# Substitutions in an antibody Fv against a Chromobacterium DNA-binding protein

Target, a DNA-binding protein from Chromobacterium: MTYPTKCQYTVRPTLSTDEFAKAVGLRSPSIRKSYSRKGHALGIQPIKLPNGKLRWPLDKIEQLLTGAQQ

Starting Fv, numbered sequentially along each chain: VH: QVQLVESGGGLIQPGGSLRLSCAASGFPIRNLAMSWVRQAPGKGLEWVSVISHDGSTQYADSVKGRFTISRDNSKNTLYLQMNSLRAEDTAVYYCARDLPGRPALRYWGQGTLVTVSS VL: QSALTQPPSASGSPGQSVTISCTGTSSDIGGSNSVSWYQQHPGKAPKLMIYEVSYRPSGVPDRFSGSKSGNTASLTVSGLQAEDEADYYCSSGASGTYVLVFGGGTKLTVL

Structure prediction before any mutation:
């Protein structure tokens, strides 16, 4: 059986840096500074888009916030 | 595990007041939007109110001026103060937590029944 | 005004597919990606099945899918099972806010 040709891949939902910062109670510049220095913020690695904007995986942020799946 | 447990429902006469509580565990309520949603017996879902991480609030037109949403971050508890109650406020009241950054109610409590009847 | 319109009922046989529609305005549906779907069994709290038009939260089977076209969002339930018999509600959020509006609900019957 070959891989399905329909869109079976779920595009991973992501947040902007501003949305991530709001969810975790930080300021956006603090998130960006952590990324610049460490490649991540709060242990979460973003996806960097071709236009330079960062996208933060929602599932990882949810796991962080709930503590249930860390 | 995330848990939301509502309490404070009951039978009350029109014009009365009740305060609903929603005890949250498994996440701190400070960082996320929390909502109240109600459902009259045999009817659909009706959004009532939300409080955002920054403390800003919004209300359905049907409850503005009568209901107040609030939270106590030290007790990890959401509240709904309901004043000037009317028969049409009779419903099961759910508290719910949004996904981060999205107006989508990921976790719900079991609900608490409010009956407004003379 | 700003109510979302759903058919009051839908039905299908086990193993079939059923699509439930949710029609709003351009501000509710057409121009918004903040569309969600909830399943509610009798006496139970609603459960989030789909958010942001087409994403499933963890624990929701892949036979539940969502889409939109114009001002109509759709929930498709494939491979119908008896436990899919429930009420289904769509919702929409205003852009940049957590204010929600719900559809009137659809009772799905599995024949």
């Amino acid at each position: 059986m070959t891989y399905p040709t329909k869109c079976q891949y779920t595009v991973r939902p992501t947040l902007s840096t501003d949305e991530f910062a709001k969810a975790v109670g930080l300021r956006s510049p603090s998130i960006r500074k952590s990324y610049s220095r460490k490649g991540h913020a709060l242990g979460i690695q973003p996806i960097k888009l071709p236009n330079g904007k960062l996208r933060w995986p929602l599932d990882k942020i949810e796991q962080l916030l709930t503590g249930a799946q860390q | 595990q995330v848990q939301l447990v509502e309490s404070g429902g009951g039978l009350i006469q029109p014009g009365g007041s009740l305060r609903l509580s929603c005890a949250a565990s498994g996440f701190p309520i400070r960082n996320l939007a929390m909502s109240w949603v109600r459902q009259a017996p045999g009817k659909g879902l009706e959004w009532v109110s939300v409080i955002s991480h920054d403390g800003s609030t919004q209300y359905a037109d049907s409850v503005k001026g009568r209901f107040t949403i609030s939270r106590d971050n030290s007790k990890n508890t959401l509240y709904l103060q309901m004043n000037s109650l009317r028969a049409e406020d009779t419903a099961v009241y759910y508290c719910a937590r949004d996904l981060p950054g999205r107006p989508a109610l990921r976790y719900w409590g079991q609900g608490t029944l409010v009956t407004v009847s003379s | 005004q700003s109510a979302l319109t759903q058919p009051p009922s839908a039905s299908g046989s086990p193993g079939q597919s059923v699509t439930i529609s949710c029609t709003g305005t351009s501000s509710d549906i057409g121009g918004s990606n903040s569309v969600s779907w909830y399943q509610q069994h009798p006496g139970k709290a609603p459960k989030l099945m789909i958010y942001e038009v087409s994403y499933r939260p963890s624990g929701v089977p892949d036979r539940f899918s969502g889409s939109k076209s114009g001002n109509t969002a759709s929930l498709t339930v494939s491979g119908l099972q008896a436990e899919d018999e429930a009420d289904y509600y769509c919702s929409s959020g205003a852009s940049g806010t957590y204010v929600l509006v719900f559809g009137g609900g659809t009772k799905l019957t599995v024949l």

All structures were modeled, and every effect on binding is a prediction rather than a measurement.

## H:Asn31→Gln

H:Asn31→Gln, in CDR-H1, left predicted affinity essentially unchanged. (H: and L: mark the binder's heavy and light chains; unprefixed residues belong to the target.) The asparagine rested against Ala23 and Val24, whereas the longer glutamine only grazed these and their surroundings. The starting design remained the reference, the best design so far.

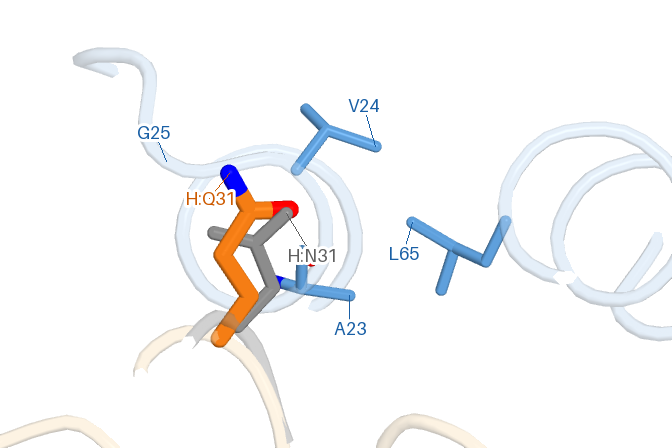
H:Asn31→Gln near Ala23, Val24, Gly25 and Leu65, with the old side chain gray, the new one orange and target residues blue. The close-ups each come from a single predicted structure, whose polar contacts are dashed; a bond that most other predictions lack is treated as absent in the text.

## H:Gly26→Thr and H:Arg102→Asp

Together, H:Gly26→Thr and H:Arg102→Asp were predicted to weaken binding greatly. The variant could not be placed reliably on the target and was discarded. In the reference, H:Gly26 of CDR-H1 merely brushed Leu65 to Gly67, while H:Arg102 of CDR-H3 formed a salt bridge with Glu19 and a hydrogen bond to the Thr14 backbone. Aspartate might repel Glu19, but the substitutions' effects could not be separated.

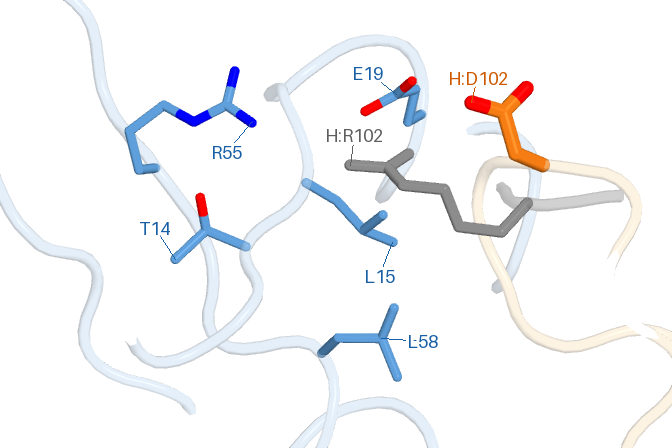
H:Arg102→Asp near Thr14, Glu19 and Arg55, with the variant laid onto the reference pose.

## H:Gly101→Met

The CDR-H3 variant H:Gly101→Met was predicted to bind more tightly and became the reference. Glycine had made little contact with Leu15 and Glu19; methionine packed against both and against Lys22. Its flexible, nonpolar side chain probably covered unused surface, including the aliphatic stems of the charged residues.

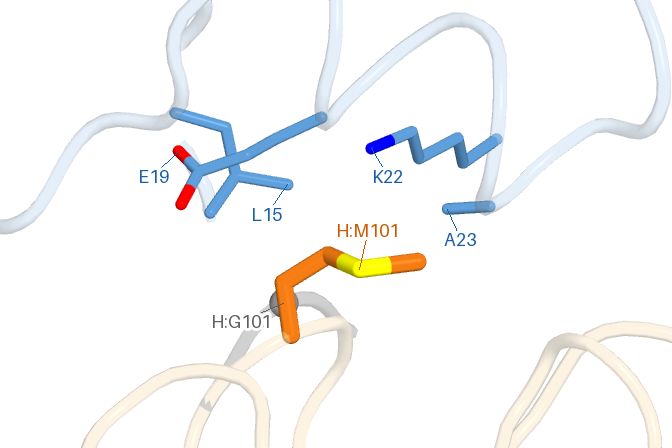
H:Gly101→Met beside Leu15, Glu19, Lys22 and Ala23.

## H:Arg102→Lys

Predicted affinity decreased with H:Arg102→Lys, which was not retained. Lysine lay against Leu58, without the bonds to Glu19 and Thr14. Positive charge alone thus seemed insufficient: arginine's broad guanidinium group can donate hydrogen bonds to separate partners over a wider span than lysine's amine.

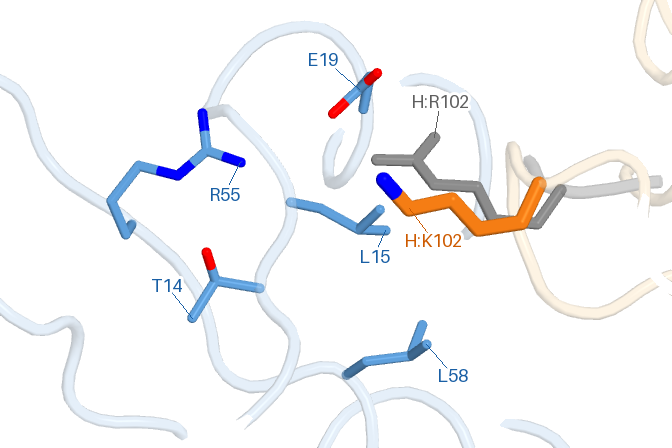
H:Arg102→Lys among Thr14, Leu15, Glu19, Arg55 and Leu58.

## H:Arg97→Lys

H:Arg97→Lys, at the base of CDR-H3, was predicted to stabilize the complex and was carried forward. Lysine preserved the salt bridge with Glu62 and also packed against Thr66. H:Phe27 gained contact with Thr66, and H:Leu99 with Glu62, suggesting that in this background the slimmer side chain let the loops settle against the target helix.

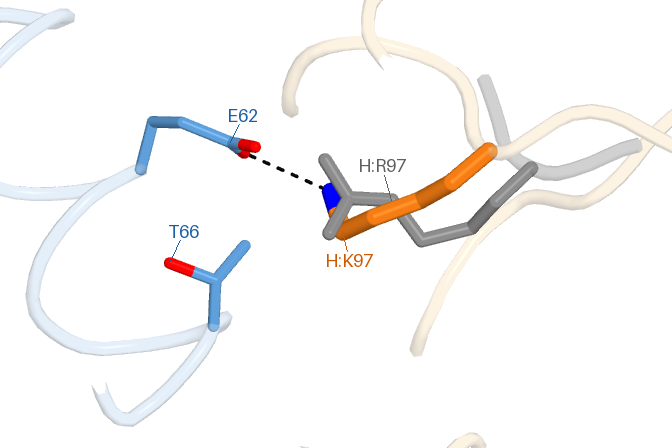
H:Arg97→Lys beside Glu62 and Thr66.

## H:Leu32→Phe

H:Leu32→Phe, in CDR-H1, was predicted to strengthen binding and joined the reference. Leucine had packed against Leu65 alone, whereas the aromatic ring spanned Glu62, Leu65 and Thr66. H:Pro28 now met Thr66, and H:Asn31 packed on Leu65 and hydrogen-bonded to its backbone. Broader coverage of the helix apparently outweighed the contacts lost between H:Leu99 and Leu58, and from H:Phe27 and H:Lys97 to Thr66.

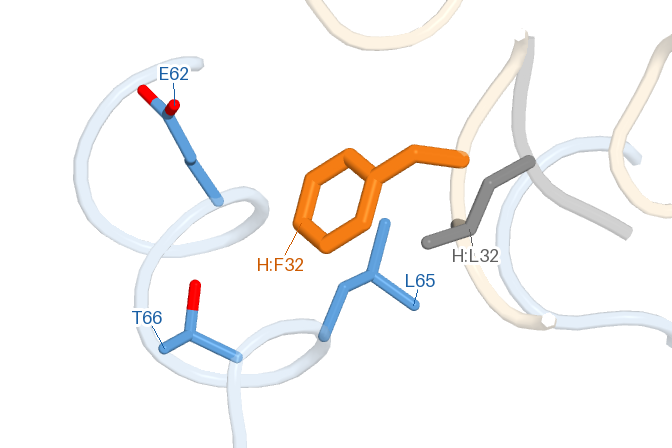
H:Leu32→Phe beside Glu62, Leu65 and Thr66.

## H:Pro100→Gly and L:Tyr55→Met

Combining H:Pro100→Gly with L:Tyr55→Met was predicted to destabilize the complex severely. No dependable binding pose emerged, and the reference stood. The CDR-H3 proline had rested on Leu58, Glu62 and Leu65, and the CDR-L2 tyrosine on Arg12 and Pro13. Exchanging both rings for flexible residues may have loosened separate parts of the interface, although neither could be blamed individually.

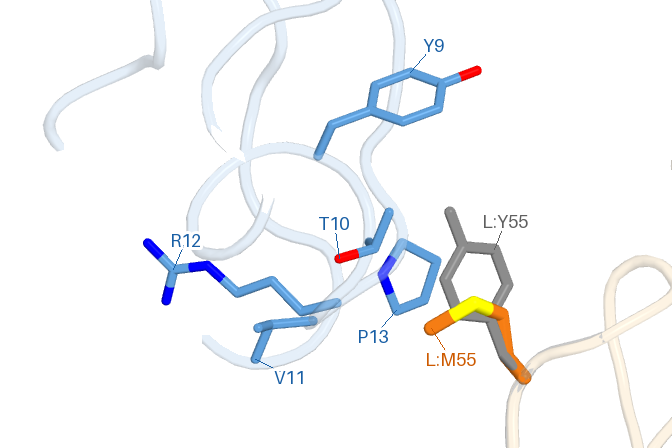
L:Tyr55→Met near target residues Tyr9 to Pro13, with the variant laid onto the reference pose.

## H:Arg102→Phe

The H:Arg102→Phe variant was predicted to bind more weakly and was set aside. The ring found nonpolar partners in Pro13, Leu15 and Leu58, and removed the positive charge close to Arg55. These changes apparently did not repay the loss of the Glu19 salt bridge and Thr14 hydrogen bond.

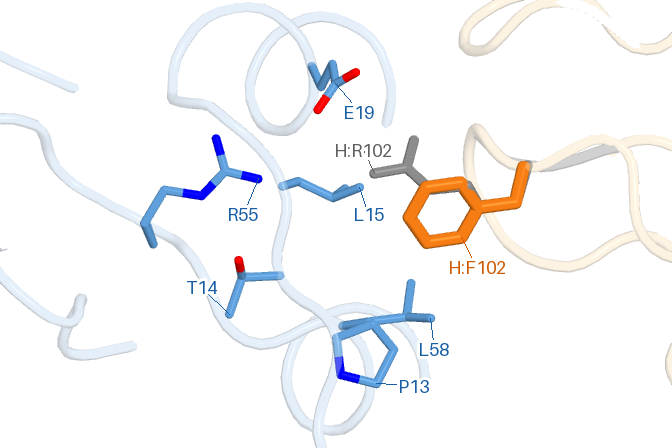
H:Arg102→Phe among Pro13, Thr14, Leu15, Glu19, Arg55 and Leu58.

## H:Pro100→Ala and L:Ser95→Asp

With H:Pro100→Ala and L:Ser95→Asp, predicted affinity stayed about level, and the reference was kept. Proline's packing gave way to a hydrogen bond between the alanine backbone and Glu62, a possible compensation, since proline has no amide hydrogen to donate. In CDR-L3, serine had skimmed Glu19, and aspartate made no lasting contact. H:His53 also lost its packing on Ala23.

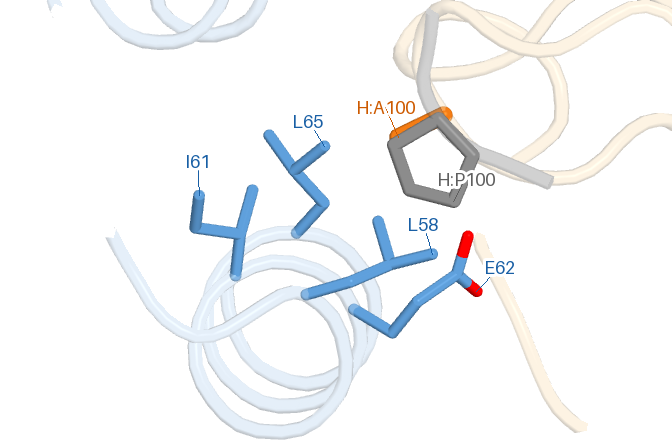
H:Pro100→Ala beside Leu58, Ile61, Glu62 and Leu65.

## H:Asn31→Thr

H:Asn31→Thr was predicted to weaken binding and was dropped. Like asparagine, threonine packed on Leu65 and hydrogen-bonded to its backbone, so the contacts did not explain the decline.

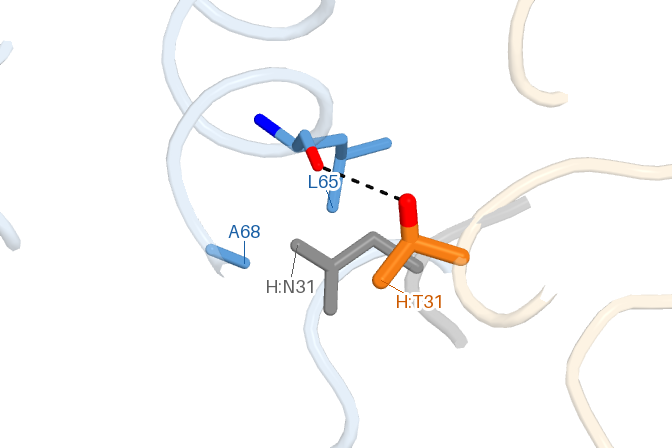
H:Asn31→Thr near Leu65 and Ala68.

## H:Lys97→Arg and H:Met101→Gly

Predicted affinity decreased when H:Lys97→Arg and H:Met101→Gly restored both starting residues, and the pair was not adopted. Arginine maintained the Glu62 salt bridge, but glycine retained none of methionine's packing on Leu15, Glu19, Lys22 and Ala23. That loss was a plausible cause, though this variant alone could not establish it.

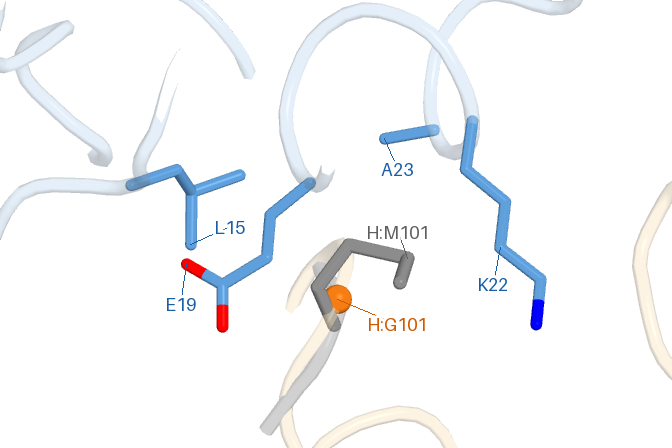
H:Met101→Gly beside Leu15, Glu19, Lys22 and Ala23.

## H:Met101→Gly

On its own, H:Met101→Gly was predicted to bind far more weakly, so methionine stayed. The same packing disappeared, and neighboring adjustments did not make up for it: H:Arg102 reached Leu15, while H:Pro100 exchanged Leu58 for Ile61. This isolated the value of methionine. The milder decline in the preceding variant also hinted that H:Arg97 could be helpful once H:Phe32 was present.

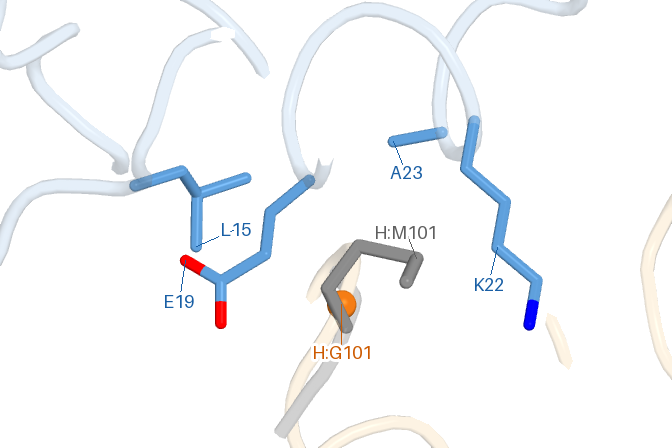
H:Met101→Gly as a single substitution, with Leu15, Glu19, Lys22 and Ala23.

## L:Tyr55→Leu

L:Tyr55→Leu was predicted to destabilize the complex, and tyrosine was retained. Leucine still touched Pro13 but no longer packed on Arg12. The longer, flat aromatic side chain probably covered this target loop better than a compact, branched one.

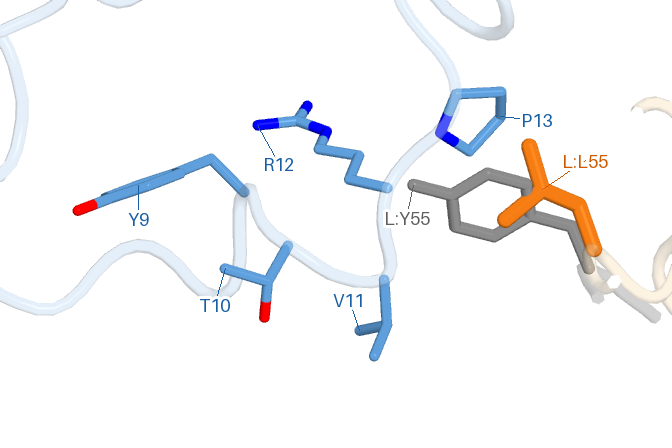
L:Tyr55→Leu near target residues Tyr9 to Pro13.

## H:Arg102→Ser

Predicted affinity fell sharply with H:Arg102→Ser, leaving the reference unchanged. Serine made no persistent target contact. Lysine and phenylalanine had also lost arginine's polar bonds but had found some packing instead, which may explain their smaller penalties.

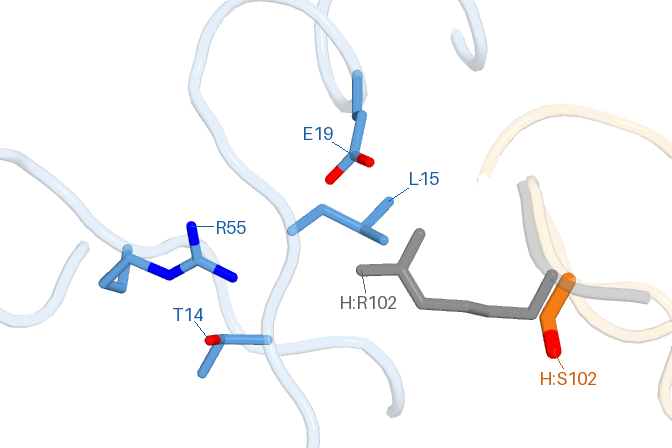
H:Arg102→Ser near Thr14, Leu15, Glu19 and Arg55.

## H:Lys97→Arg and L:Ser95→Asn

The variant carrying H:Lys97→Arg and L:Ser95→Asn was predicted to bind more tightly and became the reference. Arginine kept the Glu62 salt bridge and added a hydrogen bond to Thr66. H:Phe27 regained Thr66, while H:Phe32 lost contact with Glu62. The light-chain asparagine, replacing a serine that skimmed Glu19, had no steady target partner.

The contacts pointed toward arginine, but the gain could be assigned only to the pair. Since lysine had been favored alongside H:Leu32, the preference at this position may have depended on its neighbors.

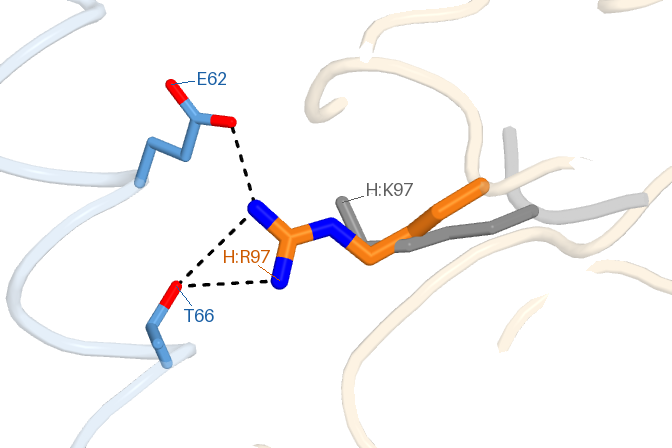
H:Lys97→Arg beside Glu62 and Thr66.

## The resulting design

The last variant was the best overall, with a confidently modeled interface and much higher predicted affinity than the starting Fv. Its net substitutions were H:Leu32→Phe, H:Gly101→Met and L:Ser95→Asn.

Final Fv: VH: QVQLVESGGGLIQPGGSLRLSCAASGFPIRNFAMSWVRQAPGKGLEWVSVISHDGSTQYADSVKGRFTISRDNSKNTLYLQMNSLRAEDTAVYYCARDLPMRPALRYWGQGTLVTVSS VL: QSALTQPPSASGSPGQSVTISCTGTSSDIGGSNSVSWYQQHPGKAPKLMIYEVSYRPSGVPDRFSGSKSGNTASLTVSGLQAEDEADYYCSSGANGTYVLVFGGGTKLTVL

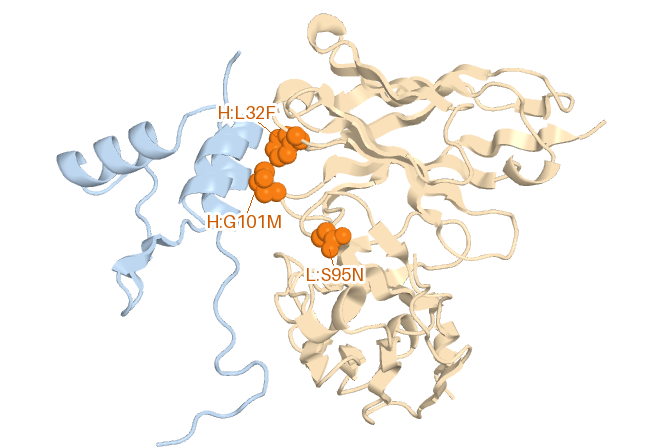
The final complex, with the target pale blue, the binder pale orange and side chains that differ from the start as orange spheres.

## What the predictions favored against this target

Around Leu15 and the helical residues Glu19, Lys22 and Ala23, the predictions favored the long, nonpolar H:Met101 over glycine. Next to it, they favored H:Arg102, which joined Glu19 to the Thr14 backbone despite the nearby positive charge of Arg55. Lysine, phenylalanine and especially serine were poorer replacements.

On the helix bearing Glu62, Leu65 and Thr66, they favored an aromatic ring at H:32 and asparagine over threonine at H:31. Either basic residue at H:97 paired with Glu62, and the better choice appeared to depend on context. H:Pro100 also packed on this helix, although alanine was tolerated in a paired substitution. On the loop containing Arg12 and Pro13, L:Tyr55 was preferred to leucine, with the framework residue L:Tyr51 also covering Pro13.

Overall, the predictions favored extending nonpolar coverage while preserving the salt bridges to both glutamates, and disfavored removing the bulk of H:Met101 or the guanidinium group of H:Arg102.